# Side-chain swaps in a minibinder against an NTF2 family protein

A protein surface that mixes aromatic rings, exposed backbone and charges of both signs asks a binder to bury nonpolar groups without stranding polar ones. The site studied here, on a nuclear transport factor 2 (NTF2) family protein from Gammaproteobacteria, posed that problem to a 77-residue minibinder. All structures and binding effects below were predicted by computation, and none was measured.

Target sequence: MKKILLSSLFAAAPLAFAASDNLARNKENVIAFYELAFNQHKLDEAVEKYVAEPYIQHNPGVADGGKAFIDSFGPFLKQNPQSHADIKRVIAEDDFVVVHVHSQLTPEERGEAVIDIFRLDENGKIVEHWDVAQPVPEKTVSGHAMF

Starting binder sequence: MTAVEKFVDKLSDKEVDTLIEMIEKGFLEPARIQLSAYVRRIFPEGSEEAIEVEALLRNNAGGAQEEFYDALIKKKQ

The predicted pose of the binder on its target:
């Protein structure tokens, strides 16, 4: 009985600890990817460091793959050199990371509220993405900002 | 004029050229983001034109992009 209890506790503890380490690492990797891509405008570096293939894309306007991401957003970021993404909240669970972002093309425009969902593989690489976006209004019904 | 035609009429030649290139290359999400930012610059929030153009952008299943593309091409002519 004592040995069985100890074995169960130790087996559960290593698994729980490994899951906790992956959550923190996954958060850090997504934050680093997002910063490189959308604030430093270093798309090639962001994809090379943090994305693995297949990169499965669920945004209806973006194709699968890190190359498609670079090719589509590269010209866009060159046209919008002040484009900035302010990460408001980051939540991780299992192999998913969710970021809540205020995205603006210039500091003066209202921009969009974005929720991105990333799935990471066991090596901490991004392999799947979903998102939704909503324009930031001048006023809200509640009087609270979207952020 | 439709709200989309009014919107596109307010874009500069460079802005039109860039949007056409994005759409022709299939870069539809970057195009959507750019269009959305231009709508907020061009039309007052809550105007009929803003409401109509934003509704088209939210219904972004490819068909809305074709309407913007057609208007952009027409302006170049």
């Amino acid at each position: 009985m004592k040995k069985i209890l100890l074995s169960s506790l130790f087996a559960a503890a290593p698994l729980a600890f490994a899951a906790s380490d992956n959550l923190a690492r996954n958060k850090e990797n997504v934050i680093a990817f997002y910063e490189l891509a959308f604030n430093q405008h270093k798309l090639d570096e962001a994809v090379e460091k943090y994305v693995a293939e297949p990169y499965i894309q669920h945004n209806p306007g973006v194709a699968d793959g890190g190359k498609a991401f670079i090719d589509s957003f590269g010209p866009f970021l060159k046209q919008n050199p002040q484009s900035h993404a302010d990460i408001k909240r980051v939540i991780a669970e299992d192999d998913f990371v969710v970021v809540h972002v205020h995205s603006q093309l210039t500091p003066e425009e209202r921009g969009e509220a974005v929720i991105d969902i990333f799935r990471l593989d066991e090596n901490g690489k991004i392999v799947e993405h979903w998102d939704v976006a909503q324009p930031v209004p001048e006023k809200t019904v509640s009087g609270h900002a979207m952020f | 004029m439709t709200a989309v035609e009014k919107f596109v009429d307010k874009l500069s030649d460079k802005e039109v050229d860039t949007l056409i290139e994005m759409i022709e290359k299939g870069f539809l999400e970057p195009a959507r983001i750019q269009l959305s930012a231009y709508v907020r610059r061009i039309f007052p929030e809550g105007s009929e034109e803003a409401i109509e153009v934003e509704a088209l952008l939210r219904n972004n299943a490819g068909g809305a992009q074709e309407e913007f593309y057609d208007a952009l091409i027409k302006k170049k002519q």

In the starting model, the binder's third helix lay across target G61, F73, F76 and L105 and reached toward target E109 and E112. Each mutant was compared with the parent sequence, meaning the best design up to that point. All swaps were in the binder.

## 1. L28H/P30I/R40Y

L28H/P30I/R40Y was predicted to be very harmful to binding. In the parent's third helix, L28 had touched target G61, P30 had rested on target S72, F73 and F76, and R40 had formed a salt bridge with target E109. The mutant could not be placed reliably, so the responsible swap remained unknown.

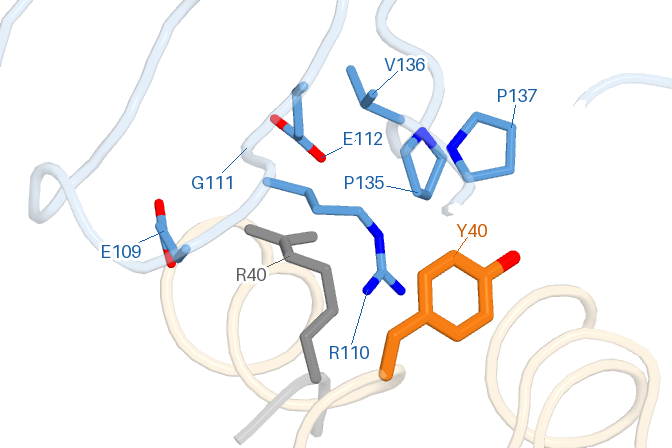
R40Y near target E109, R110 and E112, with the old side chain gray, the new one orange and target residues blue. In every panel, a dashed line is a polar contact in that particular model; the text goes by what most predictions agree on, which may be fewer bonds.

## 2. E45D

The predicted binding call for E45D was a gain. This loop residue kept its salt bridge to target R110 and its hydrogen bond to the backbone of target E138. Both D45 and binder R40 now packed against target R110, although binder L28 lost a backbone hydrogen bond to target G61. The shorter acid may have allowed a closer fit around the target's arginine. This mutant became the parent.

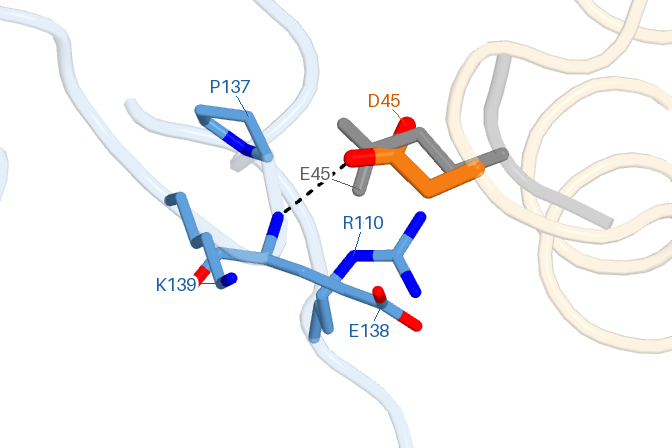
E45D with target R110, P137, E138 and K139.

## 3. T18I/V39A/N59Q/A71V

Under T18I/V39A/N59Q/A71V, the modelled interface became stronger. In the second helix, T18 had only grazed target Q79, whereas the larger, nonpolar isoleucine packed against it. The other positions made no lasting target contact. Better packing was a plausible cause, but no swap was tested alone. All four were carried forward.

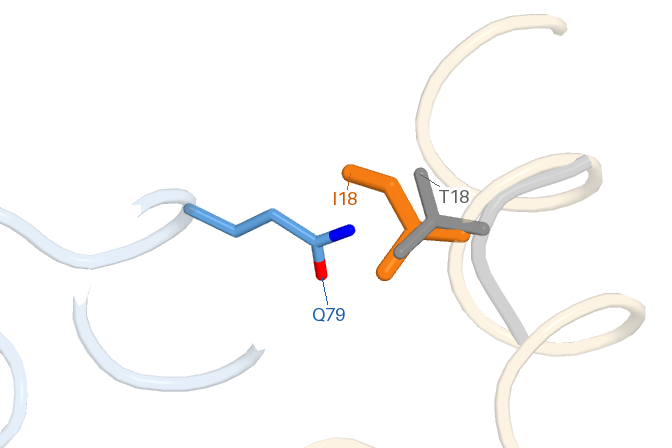
T18I beside target Q79.

## 4. I18V/R40L/D45I

I18V/R40L/D45I was predicted to weaken binding greatly. V18 still reached target Q79, but L40 and I45 gave up the salt bridges to target E109 and R110, and the backbone hydrogen bond to target E138 disappeared. Packing on target P135 and P137, plus a new hydrogen bond from binder S36 to target E112, apparently could not compensate.

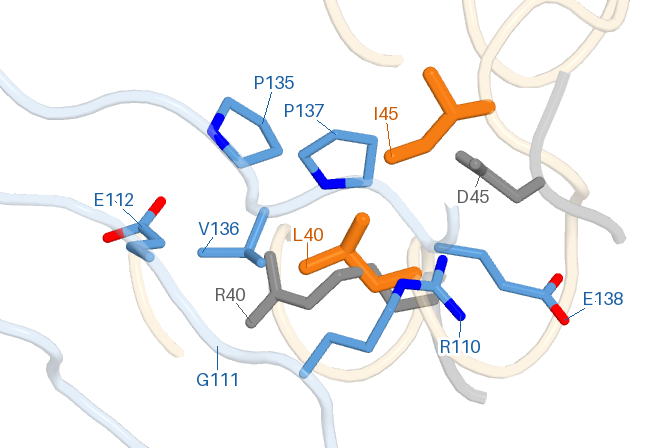
R40L and D45I near target R110, P135, P137 and E138.

## 5. M22I/F27L/R40I/D45Q

For binding, M22I/F27L/R40I/D45Q was computed to be harmful. I22 scarcely reached target F76, which methionine had covered, and L27 exchanged target D71 for P75. Both salt bridges from positions 40 and 45 vanished, while binder I33 left target L105. New hydrogen bonds, including those from Q45 to the backbone of target E138 and K139, may have softened the loss.

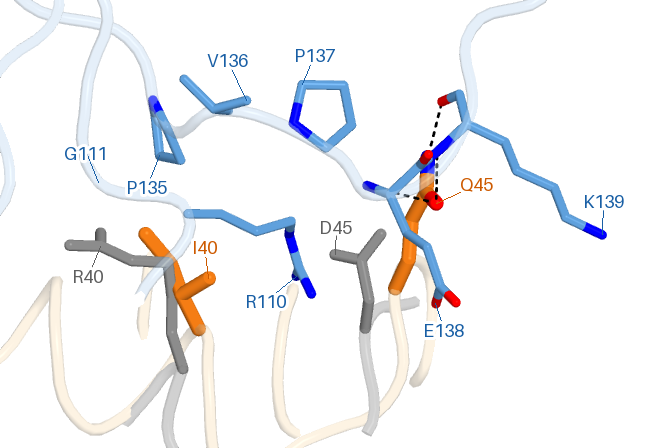
R40I and D45Q near target R110, P135, E138 and K139.

## 6. L28Q/P30Y/R40S

The computed binding call for L28Q/P30Y/R40S was a large loss. Q28 stayed against target G61, and Y30 added target V62 to proline's contacts. However, binder E29 and I33 both left target F73, suggesting that the bulky ring displaced its neighbours. S40 also traded the salt bridge with target E109 for a hydrogen bond to target R110.

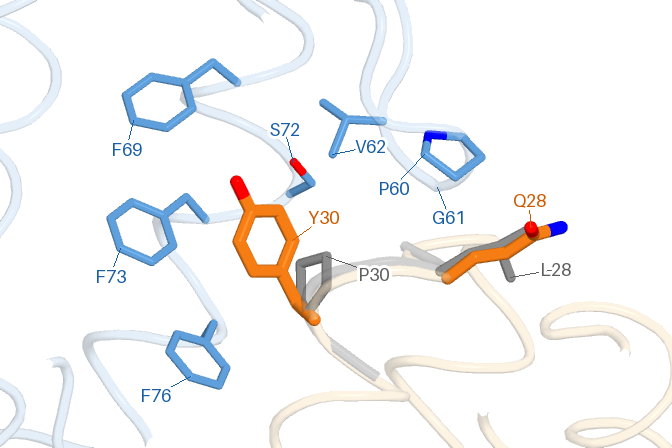
P30Y and L28Q near target G61, V62, F73 and F76.

## 7. M22Y/L35N/R58E/E67V

Under M22Y/L35N/R58E/E67V, the interface was predicted to become much weaker. Of the original residues, only M22 had steadily touched the target, at F76, and the mutant gave no trustworthy complex. A polar asparagine at 35 might have disturbed the binder's own helix packing, but the contacts offered no explanation.

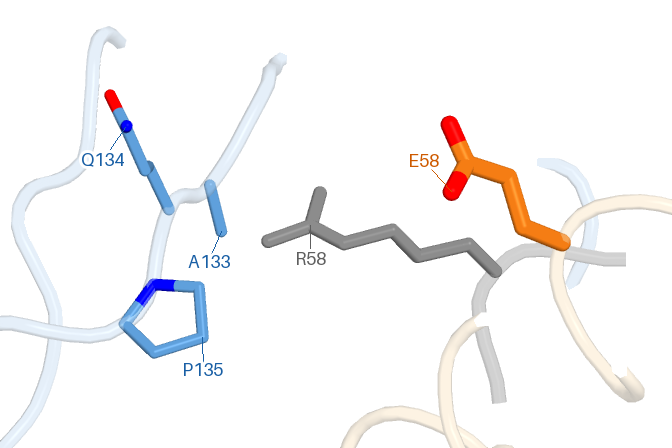
R58E, laid onto the parent's pose, near target A133, Q134 and P135.

## 8. F27N/L28F/A31M/D70E

F27N/L28F/A31M/D70E left predicted binding about as it was. The loop residue N27 kept target S72 but lost D71, F28 only brushed target G61, and positions 31 and 70 stayed clear of the target. The side-chain contacts at 27 and 28 therefore seemed to contribute little. The parent was retained.

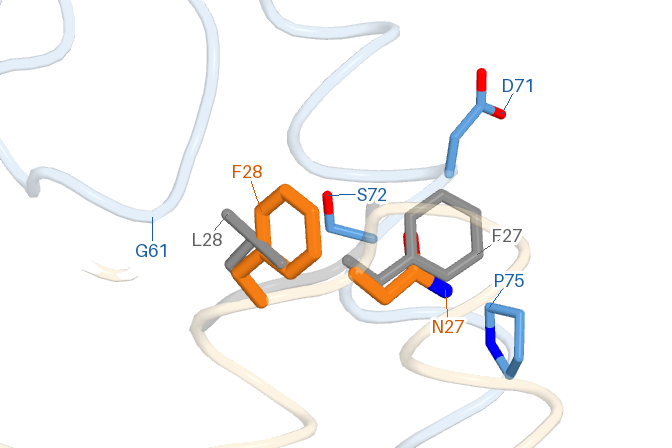
F27N and L28F near target G61, D71 and S72.

## 9. R32F/Q34E/A37Q/D45Q

R32F/Q34E/A37Q/D45Q was very harmful to predicted binding. The swaps removed the charges that had paired R32 with target E112 and D45 with target R110. They also altered Q34, hydrogen-bonded to target N80, and A37, which had lain against target L105. With no reliable model of the complex, these effects could not be separated.

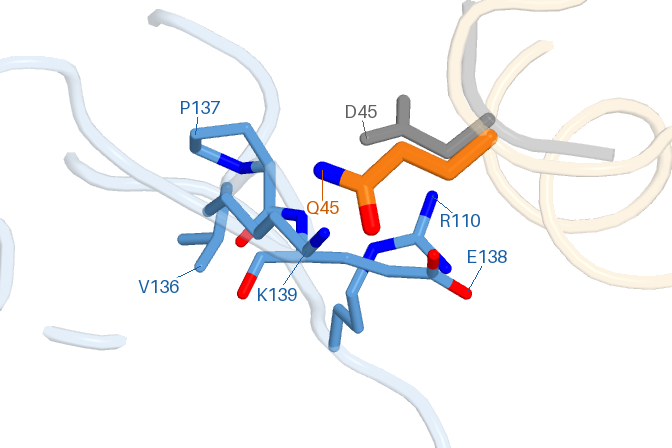
D45Q, laid onto the parent's pose, near target R110, P137 and E138.

## 10. L28F/R32D/I33V/R58K

For L28F/R32D/I33V/R58K, the predicted call was a large loss of binding. No dependable pose emerged. Aspartate at 32 would be expected to repel target E112, and valine shortened the side chain that had spanned target F73, F76 and L105. Both seemed likelier causes than L28F, which mutant 8 had tolerated, or R58K, which lay outside the parent's contacts.

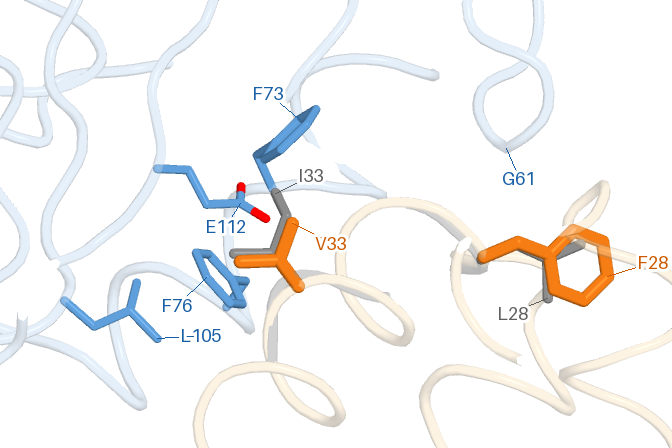
I33V and L28F near target G61, F73, F76 and L105.

## 11. E29Y/R32K/I33V/A61V

Under E29Y/R32K/I33V/A61V, the computed interface became far weaker. Y29 preserved glutamate's contacts without placing a negative charge near target D131, and binder V61 still touched target P60. However, K32 lost target E112, V33 held only target F76, and binder L28 left target G61. Even chemically conservative swaps at 32 and 33 thus appeared unable to reproduce the parent's fit.

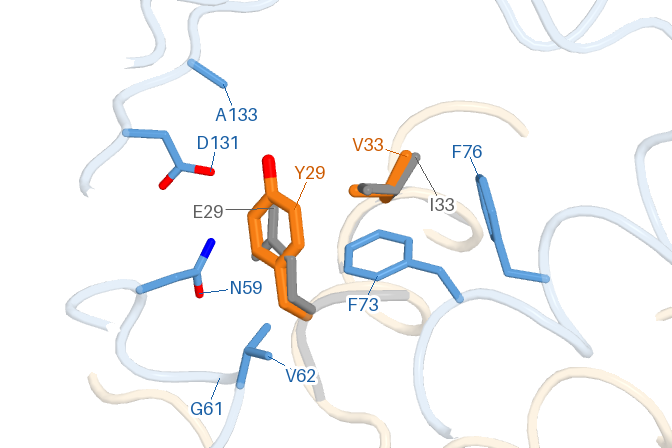
E29Y and I33V near target N59, F73, F76 and D131.

## 12. R58E

R58E alone left modelled binding essentially unchanged. Neither side chain at this fourth-helix position engaged the target steadily, so this charge reversal was unlikely to explain mutant 7 by itself. It was not kept.

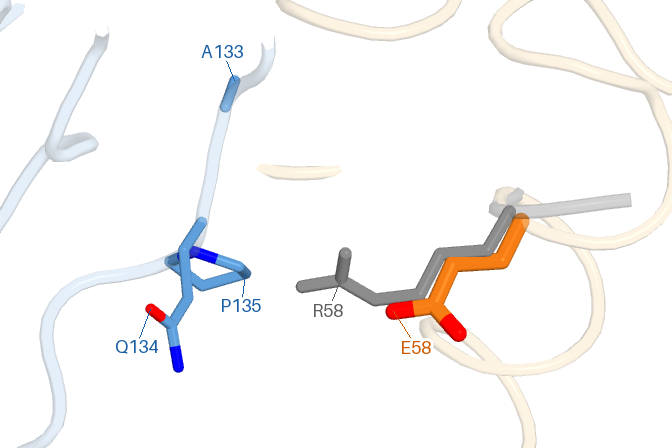
R58E near target A133, Q134 and P135.

## 13. F7L

For predicted binding, F7L was inconsequential. It exchanged one hydrophobic side chain for another in the first helix, away from the target. The parent kept F7.

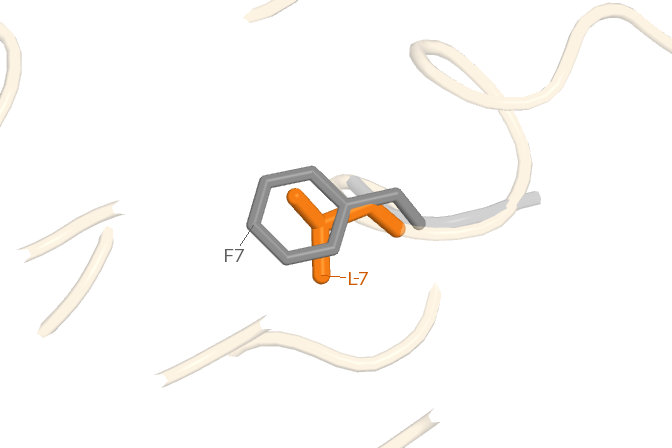
F7L, with no target residue close enough to be drawn.

## 14. E21D

The computed binding call for E21D was no change. It shortened an acid as E45D had, but this second-helix position had no steady target partner before or after. The parent kept E21.

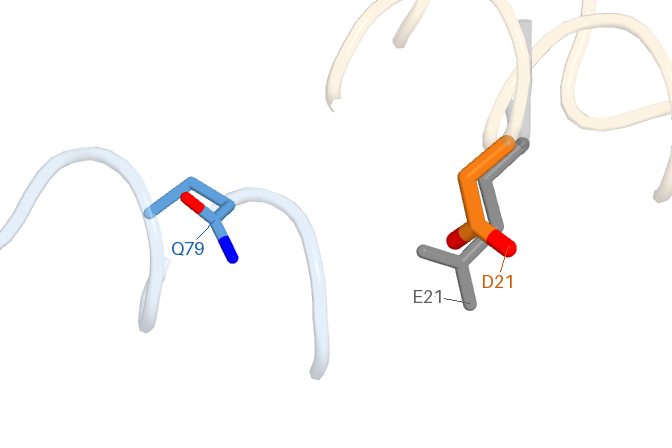
E21D near target Q79.

## 15. R32K/R40G/D45E/R58Q

Under R32K/R40G/D45E/R58Q, the predicted interface became much weaker. E45 still paired with target R110, although it reversed an earlier gain, and position 58 remained free. K32 and G40 made no steady target contact, so the loss of the salt bridges to target E112 and E109 probably mattered most. Glycine may also have loosened the helix.

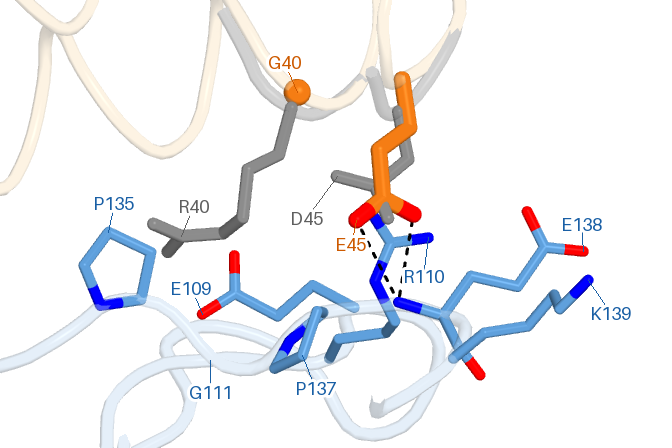
D45E and R40G near target E109, R110 and E138.

## 16. E21L/F27Y/E29N/R58W

E21L/F27Y/E29N/R58W sharply weakened modelled binding. L21 made no contact, Y27 added target P75, W58 reached target A133 and P135, and binder R40 gained a salt bridge to target E112. The shorter N29 hydrogen-bonded to target N59 but lost F73, while binder I33 left target L105 and binder E54 left target P135. Peripheral additions apparently did not offset poorer central packing.

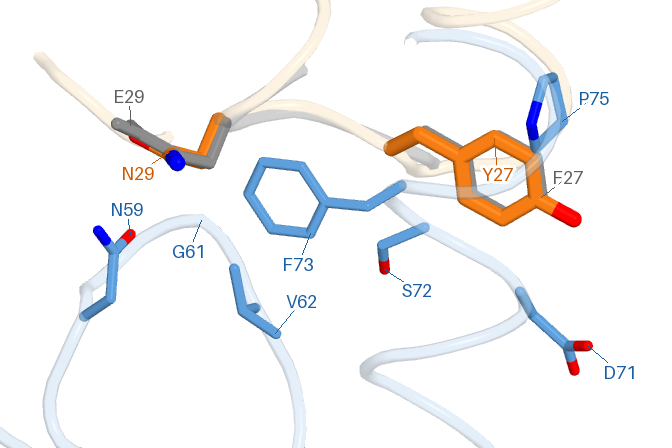
E29N and F27Y near target N59, S72, F73 and P75.

## 17. D17E/M22Y/N60L

D17E/M22Y/N60L was predicted to be beneficial for binding. Y22 packed on target F76 as methionine had, while positions 17 and 60 made no steady target contact. An aromatic ring may have suited the phenylalanine better, but M22Y was never isolated and had also occurred in the much weaker mutant 7. All three swaps entered the parent.

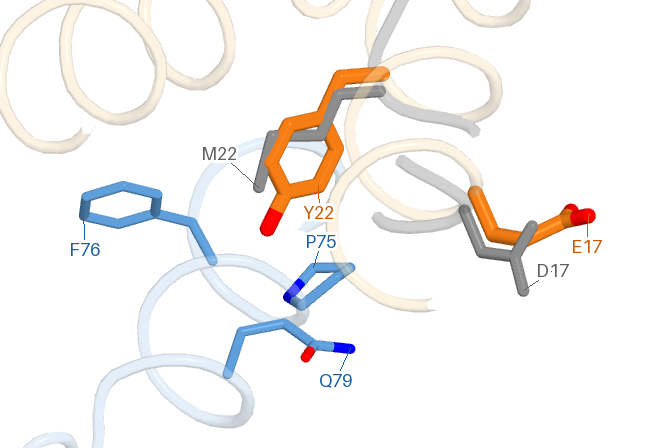
M22Y and D17E near target P75, F76 and Q79.

## 18. E29H/I33S/A37M/E54D

The modelled binding call for E29H/I33S/A37M/E54D was a large loss. H29 retained glutamate's packing and hydrogen-bonded to target N59, and M37 extended to target E109. The small, polar S33 lost target F73 and L105, probably leaving the hydrophobic patch underfilled. D54 barely reached target P135, and binder R40 and D45 stopped packing on target R110.

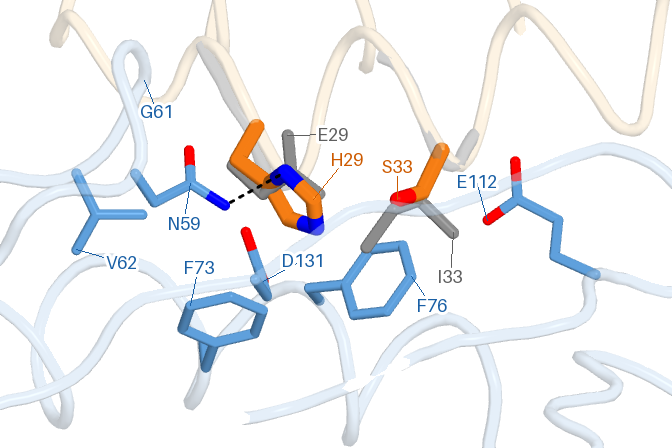
E29H and I33S near target N59, F73, F76 and D131.

## 19. F27K/I33L/R40Y/D45T

Under F27K/I33L/R40Y/D45T, the interface was predicted to become far weaker. K27 and Y40 hydrogen-bonded to the backbone of target D71 and E108, respectively, and T45 to target R110, but the salt bridges from 40 and 45 were gone. L33 held only target F76, suggesting that isoleucine's shape mattered as well as its hydrophobicity.

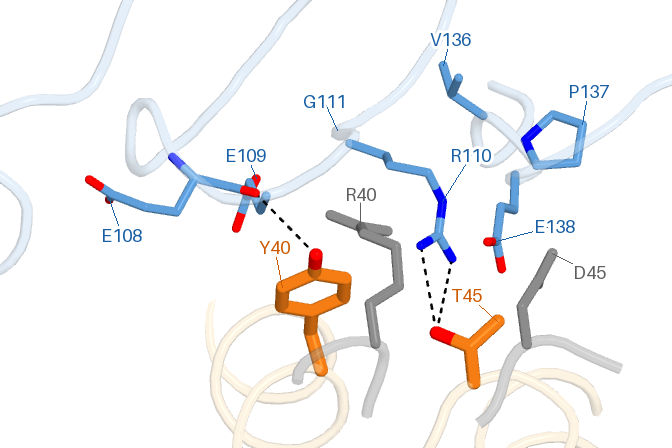
R40Y and D45T near target E108, E109 and R110.

## The final design and what the target favored

Mutant 17 was the best design overall. It carried D17E/T18I/M22Y/V39A/E45D/N59Q/N60L/A71V, had a confidently modelled interface and was predicted to bind far better than the start.

Final binder sequence: MTAVEKFVDKLSDKEVEILIEYIEKGFLEPARIQLSAYARRIFPDGSEEAIEVEALLRQLAGGAQEEFYDVLIKKKQ

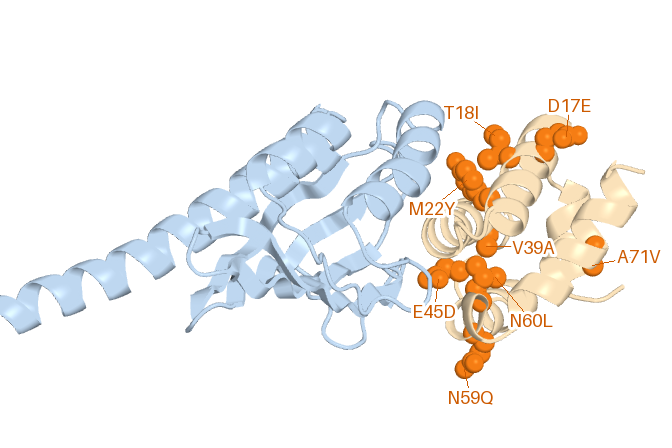
The final complex, with the target pale blue, the binder pale orange and side chains that differ from the start as orange spheres.

The predictions favored a closely fitted center on the binder's third helix. Compact P30 and branched I33 covered target F73 and F76, with I33 and small A37 against target L105. Binder E29 packed on target F73 and bonded to target G61 through its backbone, and no mutant replacing it improved, despite its proximity to target D131. At the edge, I18 on target Q79 and Y22 on target F76 accompanied gains.

Beside this center, the predictions favored complementary charges: arginines at binder 32 and 40 for target E112 and E109, and aspartate at 45 for target R110. Only E45D improved predicted binding as a single swap, so the other preferences were inferred from combined changes. The predictions argued against trading these salt bridges for neutral contacts, using lysine at 32, adding bulk at 30, or shrinking or reshaping I33. They tolerated the swaps F7L, E21D and R58E, as well as the mutant combining F27N with L28F.